# Substitutions in a nanobody modelled against a FIMAH domain-containing protein

The target was a FIMAH domain-containing protein from *Acrocarpospora corrugata*.

Target sequence: MQTVQTVKFSLWTSTDEISALIDRFKAERKLTPAAAVKLQVRSARVMVSEDKGRERDKKKIVKKLERFVEAVNDPKIVSDAQIKATLLRDANALIVENGGTPEN

Starting nanobody, numbered sequentially along the chain: QVQLQESGGGLVQAGGSLRLSCAASGNTSSILYTGWYRQAPGKEREFVAGIVDSYTEYADSVKGRFTISRDNAKNTVYLQMNSLKPEDTAVYYCAAITRGTYRLYWGQGTQVTVSS

Co-folded model of the target and the binder:
């Protein structure tokens, strides 16, 4: 009962899932409150870009995702390698979905 | 579940100041993010400033001139706009994202016009 749901969930990444993941890592004390609020502002800017309702604005969505990745790659914000890898995986999946090239 | 109402727009001369307000009602305790966005005629809506808790970010074009702040007792987020320029002319919108549901809500917009 546990295998299909786990795989499907990780394949359906969206910006709201990234914000939920940041909140979860903060609750688990794997992100400091300062890191979490910065990442949440950057995630929110992606979410607002997606809500323009026009699919052609994918380049702007990629640009906002790249700014989120910039924050994740800053060791002063995210120092834990596994948390970094998890957030980058999800952000890069969204970059690819929107026609961009993953940064790492 | 959340309604946003902007106010404080108007006509002002270059170099002047305005303060915009974004009053939230409904399930306001769930608000994670509030941001200000603007759309000038013939241009795309662009980010101006955003806030989560006490952490703020600004667009480069407004940094040093605009300040976003929150009054939790009034469920209101402000945008203090100083040293206004004609290129700041736009309809200003506030947006909020709620925690848990991560849904985005918009206000109706308020016009800011900066005359030279």

All structures and binding outcomes were computed, and none was measured.

## CDR2 and CDR3 against the target helices

The first variant carried D53E/I97W. In the starting binder, D53 of CDR2 lay against target V37, and I97 of CDR3 against target A44 and M47. The predicted effect on binding was inconsequential, so the starting design remained the running best. E53 formed a salt bridge with target K26, and W97 additionally reached target T15, S19 and S43. Losses elsewhere, including the salt bridge from binder E44 to target K52, may have offset these gains.

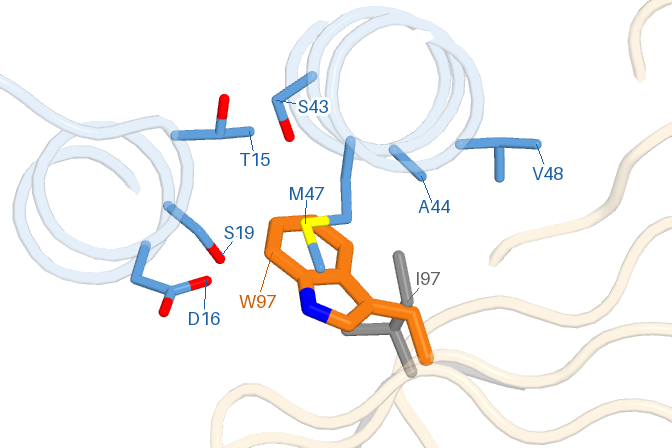
I97W beside target T15, S19, S43, A44 and M47, with the old side chain in gray, the new one in orange and target residues in blue. The close-ups each come from a single predicted structure, whose polar contacts are dashed; a bond that most other predictions lack is treated as absent in the text.

Y55F/R99Y altered a tyrosine resting on target V37, K38 and V41 and an arginine paired with target D23. Next to the running best, this variant was predicted to bind worse. F55 sat against target P33, A34 and V37, while Y99 still touched target D23 but could not pair with its charge. The lost salt bridge was a plausible cost, although the two substitutions were not separated.

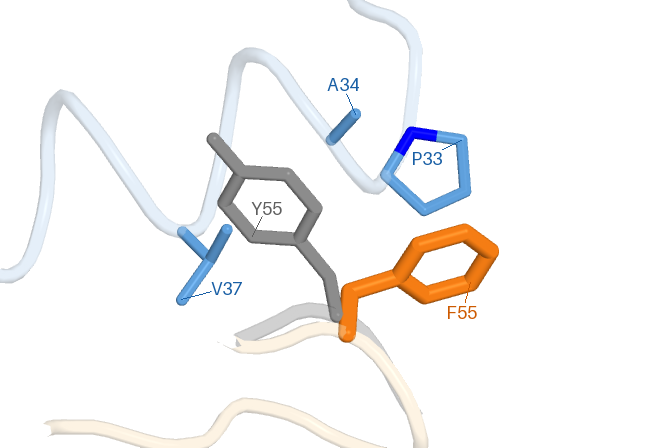
Y55F beside target P33, A34 and V37, with the old binder superimposed on the new pose.

Y55R replaced only the tyrosine on target V37, K38 and V41. The variant probably bound worse, according to the prediction. R55 kept the same neighbours but brought a positive charge close to target K38, which suggested repulsion.

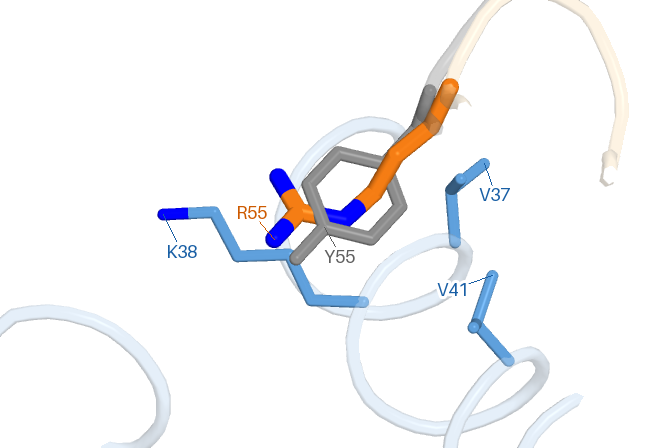
Y55R beside target V37, K38 and V41.

V52Q changed a CDR2 valine in contact with target V37, Q40 and V41. In its presence, modelled binding appeared enhanced, and the variant became the running best. Q52 kept only the contact with target V37, and the binder shifted position. Binder D53 now paired with target K26, binder F47 reached target V41, and binder Y55 left target K38 and V41 for P33. The benefit probably came from this resettling around a longer, polar side chain.

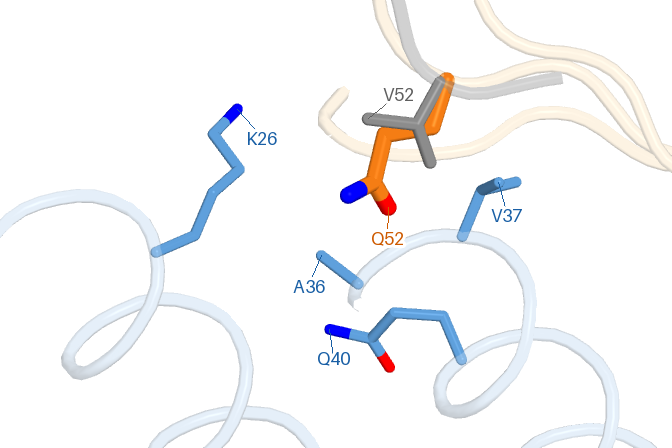
V52Q beside target K26, A36, V37 and Q40, with the old binder superimposed on the new pose.

The binder was next changed by E57R/L104W. E57 had touched target V37 and V41 and paired with target K38, while L104 had rested on target A44 and M47. What followed was a large predicted impairment, and the binder could no longer be placed reliably. Charge reversal beside a lysine, or crowding by the bulky indole, could have been responsible.

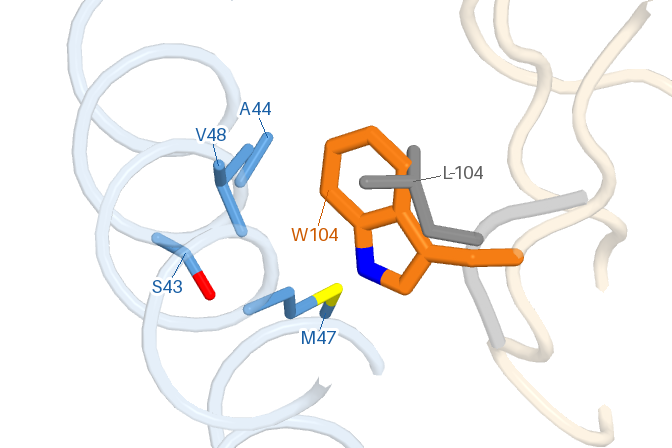
L104W beside target S43, A44, M47 and V48, with the variant superimposed on the earlier design's pose.

## The loop margins and the contacts near target D16 to K26

S29N/T101V involved a CDR1 serine with no persistent target contact and a CDR3 threonine that grazed target D16. The computed verdict was inconsequential, and neither substitution was kept. N29 and V101 were as peripheral as the residues they replaced, which probably explained the result.

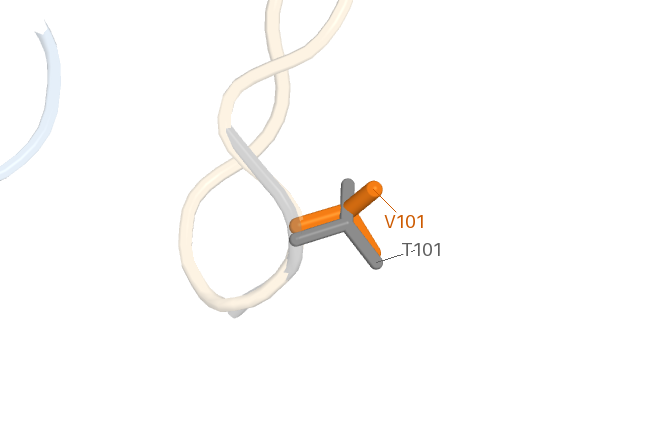
T101V, with no target residue near enough to be drawn.

Q52Y/D53H replaced the glutamine on target V37 and the aspartate paired with target K26. Compared with the running best, the variant was predicted to bind far worse. No dependable binding arrangement emerged. A rigid ring may have fitted poorly at position 52, and histidine would have lacked the negative charge that complemented the lysine.

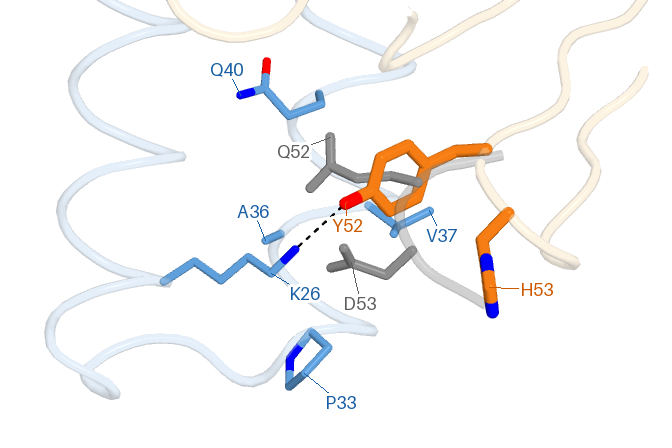
Q52Y/D53H beside target K26, P33, A36, V37 and Q40.

T101V was then tried alone, at the threonine that brushed target D16. The variant was expected to bind about equally well and was not retained. V101 made the same marginal contact, implying that the threonine hydroxyl contributed little.

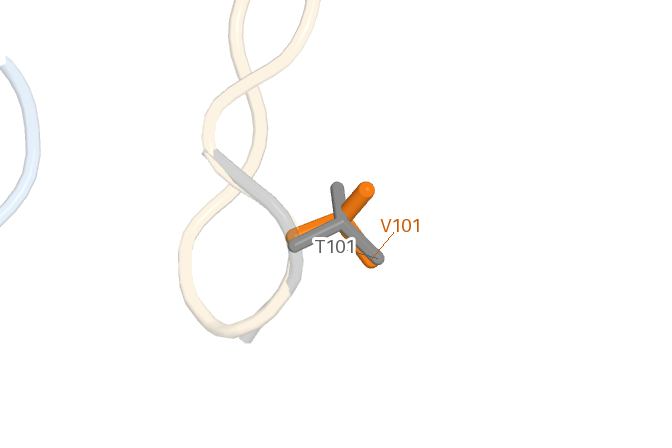
T101V as a single substitution, with no target residue within drawing distance.

Y33I/Y102F changed two tyrosines. Binder Y33 had touched target V41, while Y102 had lain along target D16, S19, A20 and D23, hydrogen bonding to the last. With both substitutions present, predicted binding appeared unaffected, and the running best stood. I33 only skimmed target V37, Q40 and V41, whereas F102 preserved the ring's packing without the hydrogen bond. The ring therefore seemed more important than its hydroxyl at position 102.

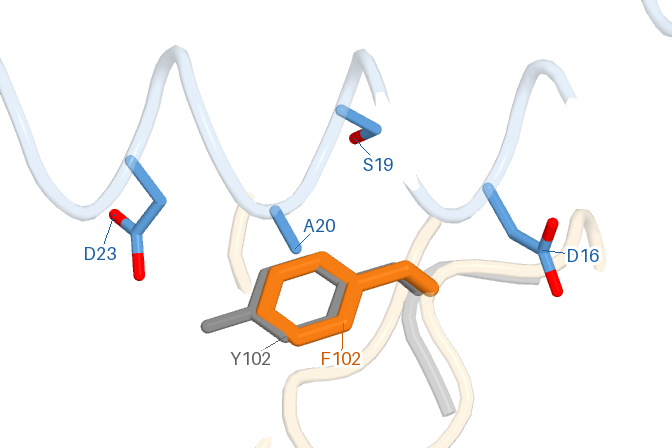
Y102F beside target D16, S19, A20 and D23.

Y102F/L104A altered the same tyrosine, on target D16, S19, A20 and D23, together with the leucine on target A44 and M47. Severe impairment of predicted binding followed, with no reliable placement of the binder. Because Y102F had been tolerated alongside Y33I, the loss of leucine's hydrophobic bulk was the likelier cause, although L104A was not tested alone.

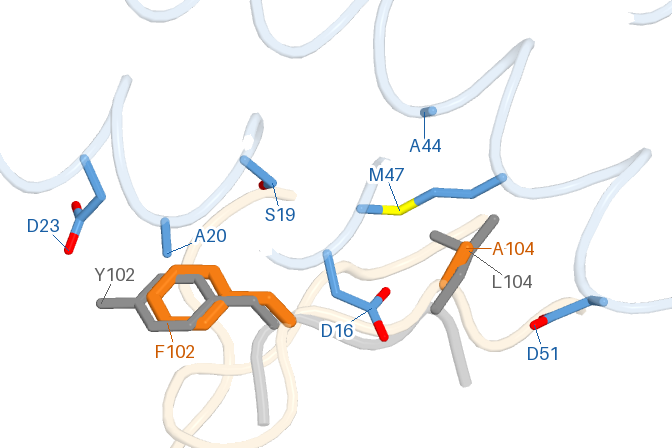
Y102F/L104A beside target D16, S19, A20, D23, A44 and M47.

## CDR2 and the surface from target V37 to R45

S54G/Y58S changed two CDR2 residues that had no lasting contact with the target. The computed verdict was beneficial, and both substitutions joined V52Q in the running best. Neither G54 nor S58 engaged the target steadily, so the contacts did not explain the gain. An effect on loop conformation was possible, since glycine allows turns that strain other residues.

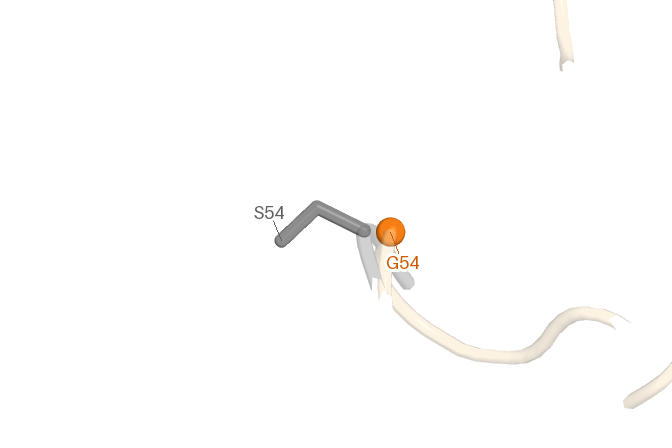
S54G, with no target residue near enough to be drawn.

Q52V/E57D restored the original valine and shortened the glutamate. In the running best, Q52 touched target V37 and Q40, while E57 lay on target V41 and paired with target K38 and R42. Next to that design, the variant was predicted to bind far worse. The binder shifted, with V52 back on target V37, Q40 and V41 and D57 paired with target R45. Binder L32 left target D23, and binder Y33 and F47 left target V41, suggesting that the favorable seating gained with Q52 had been undone.

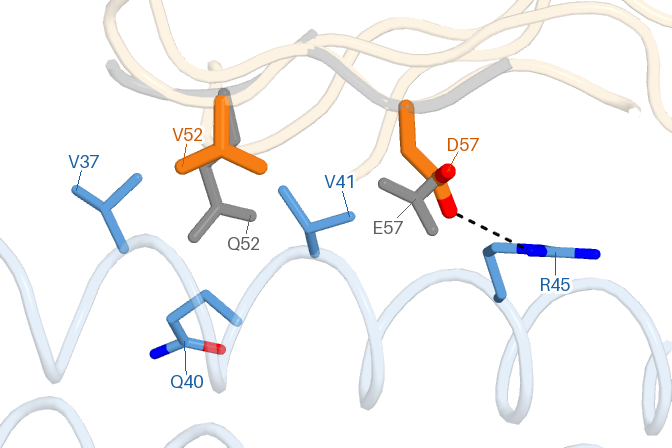
Q52V/E57D beside target V37, Q40, V41 and R45, with the old binder superimposed on the new pose.

S29N/E57A replaced a serine without stable target contact and the glutamate that met target K38, V41 and R42. By prediction, this variant probably bound better, and it became the running best. N29 remained unengaged and A57 only grazed target V41, but framework E44 gained contacts with target V48 and S49, including a hydrogen bond to the S49 backbone. The salt bridges at position 57 thus appeared dispensable, and a small side chain may have let the framework settle closer. The earlier neutral result with S29N/T101V pointed toward E57A as the cause, without isolating it.

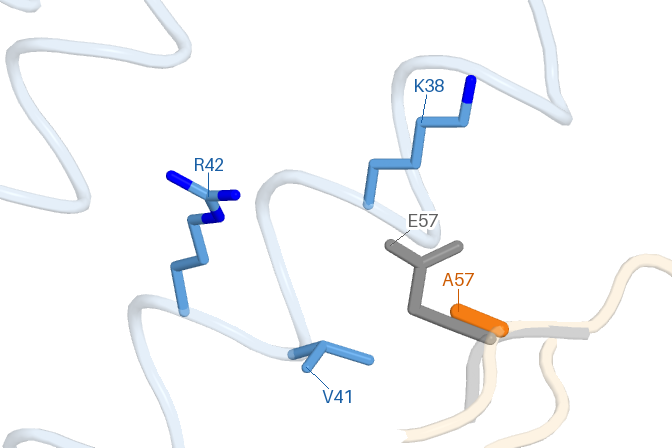
E57A beside target K38, V41 and R42.

## Contacts around target D23 and V41

L32S/Y102M changed the CDR1 leucine on target D23 and the tyrosine spanning target D16, S19, A20 and D23. In their presence, modelled binding appeared greatly diminished. The complex was too uncertain for new contacts to be assigned. Both original residues covered the same helical patch, so losing either the leucine's bulk or the flat ring could have loosened it.

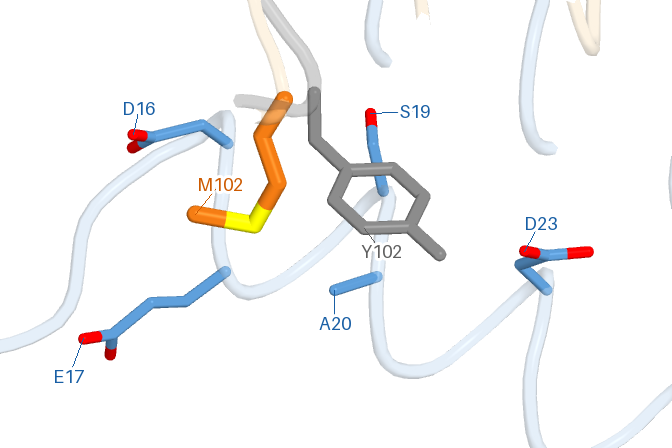
Y102M beside target D16, E17, S19, A20 and D23, with the variant superimposed on the earlier design's pose.

The binder was then changed by Q52L/A57D, where Q52 had touched target V37 and A57 had brushed target V41. The predicted consequence was a large impairment. The binder shifted as L52 settled on target V37, Q40 and V41 and D57 paired with target R45. Binder L32 lost target D23, and binder E44 lost target V48 and the S49 backbone. The resemblance to Q52V/E57D suggested that a hydrophobic residue at 52, aspartate at 57, or both drew the binder into a poorer position.

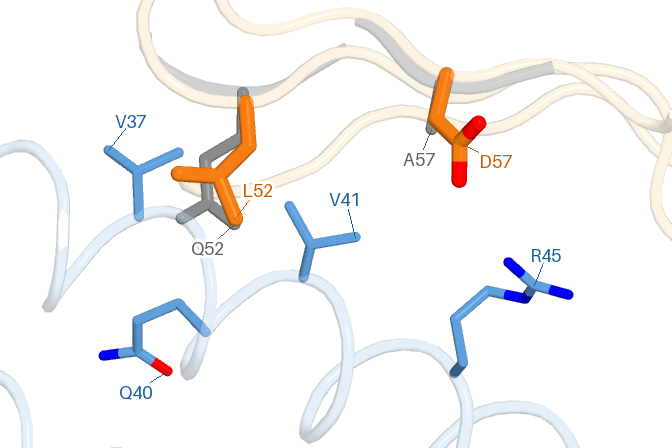
Q52L/A57D beside target V37, Q40, V41 and R45, with the old binder superimposed on the new pose.

T101R/Y102V replaced the threonine at the edge of target D16 and the tyrosine along target D16, S19, A20 and D23. The computed verdict was strongly detrimental. R101 found no steady partner, V102 reached only target D16 and S19, and framework W106 lost its hydrogen bond to target D51. Valine was probably too short to cover the patch, though a cost from the arginine could not be excluded.

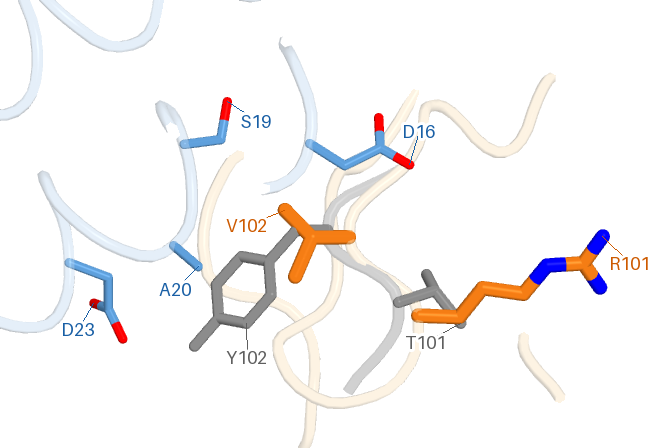
T101R/Y102V beside target D16, S19, A20 and D23.

G50S added a side chain at a CDR2 position with no consistent target contact. Relative to the running best, the variant was predicted to bind far worse. S50 lightly touched target V37 and V41, while binder E44 lost its packing and backbone hydrogen bond with target S49. Even a small side chain may have disturbed the binder's close approach, or the backbone may have needed glycine's flexibility.

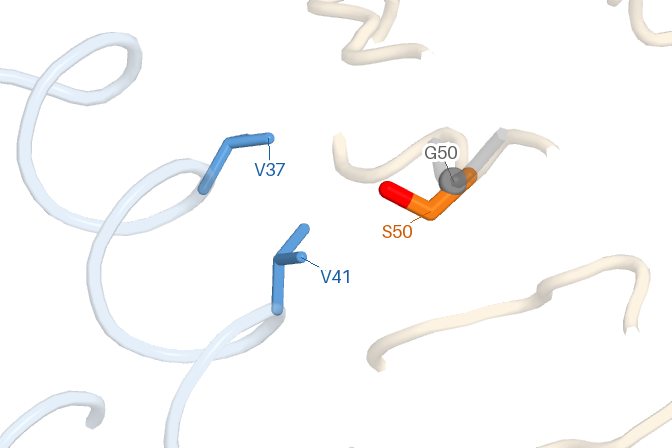
G50S beside target V37 and V41.

## The interface as a whole

The overall best design carried S29N/V52Q/S54G/E57A/Y58S. It was predicted to bind far better than the starting nanobody, with a confidently modelled interface.

Final sequence: QVQLQESGGGLVQAGGSLRLSCAASGNTNSILYTGWYRQAPGKEREFVAGIQDGYTASADSVKGRFTISRDNAKNTVYLQMNSLKPEDTAVYYCAAITRGTYRLYWGQGTQVTVSS

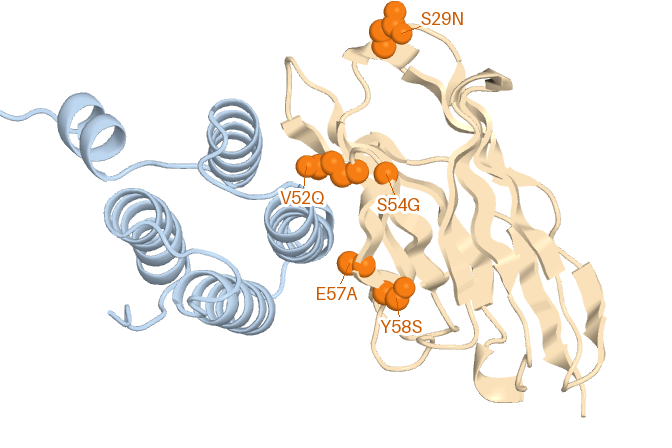
The final complex, with the target in pale blue, the binder in pale orange and side chains that differ from the start as orange spheres.

The predictions favored a binder that lay across the target helices using both loops and framework. In CDR3, they favored an aromatic ring at position 102 over target D16, S19, A20 and D23, with phenylalanine tolerated in one combination. Around it, binder L32 touched target D23, and binder R99 and R103 paired with target D23 and D16, respectively. The aliphatic binder residues I97 and L104 covered target M47.

The framework contacts were never varied, so their requirements remained untested. Binder Y37 and W106 rested on target V48, with W106 also hydrogen bonding to target D51, and binder F47 lay on target V41 and R45. Binder E44 hydrogen bonded to target S49 and paired with target K60 and K64.

In CDR2, the predictions favored glycine at 50, glutamine at 52 against target V37, an acid at 53 facing target K26, and tyrosine at 55 on target P33, A34 and V37. Small, uncharged residues at 54, 57 and 58 accompanied further gains. Serine at 50 and arginine at 55 were each disfavored alone. Combinations were disfavored when they placed a hydrophobic or aromatic residue at 52, put aspartate or arginine at 57, removed the ring at 102, or replaced binder L32, R99 or L104. Overall, predicted binding seemed to depend more on how the whole nanobody was seated than on adding contacts at any one position.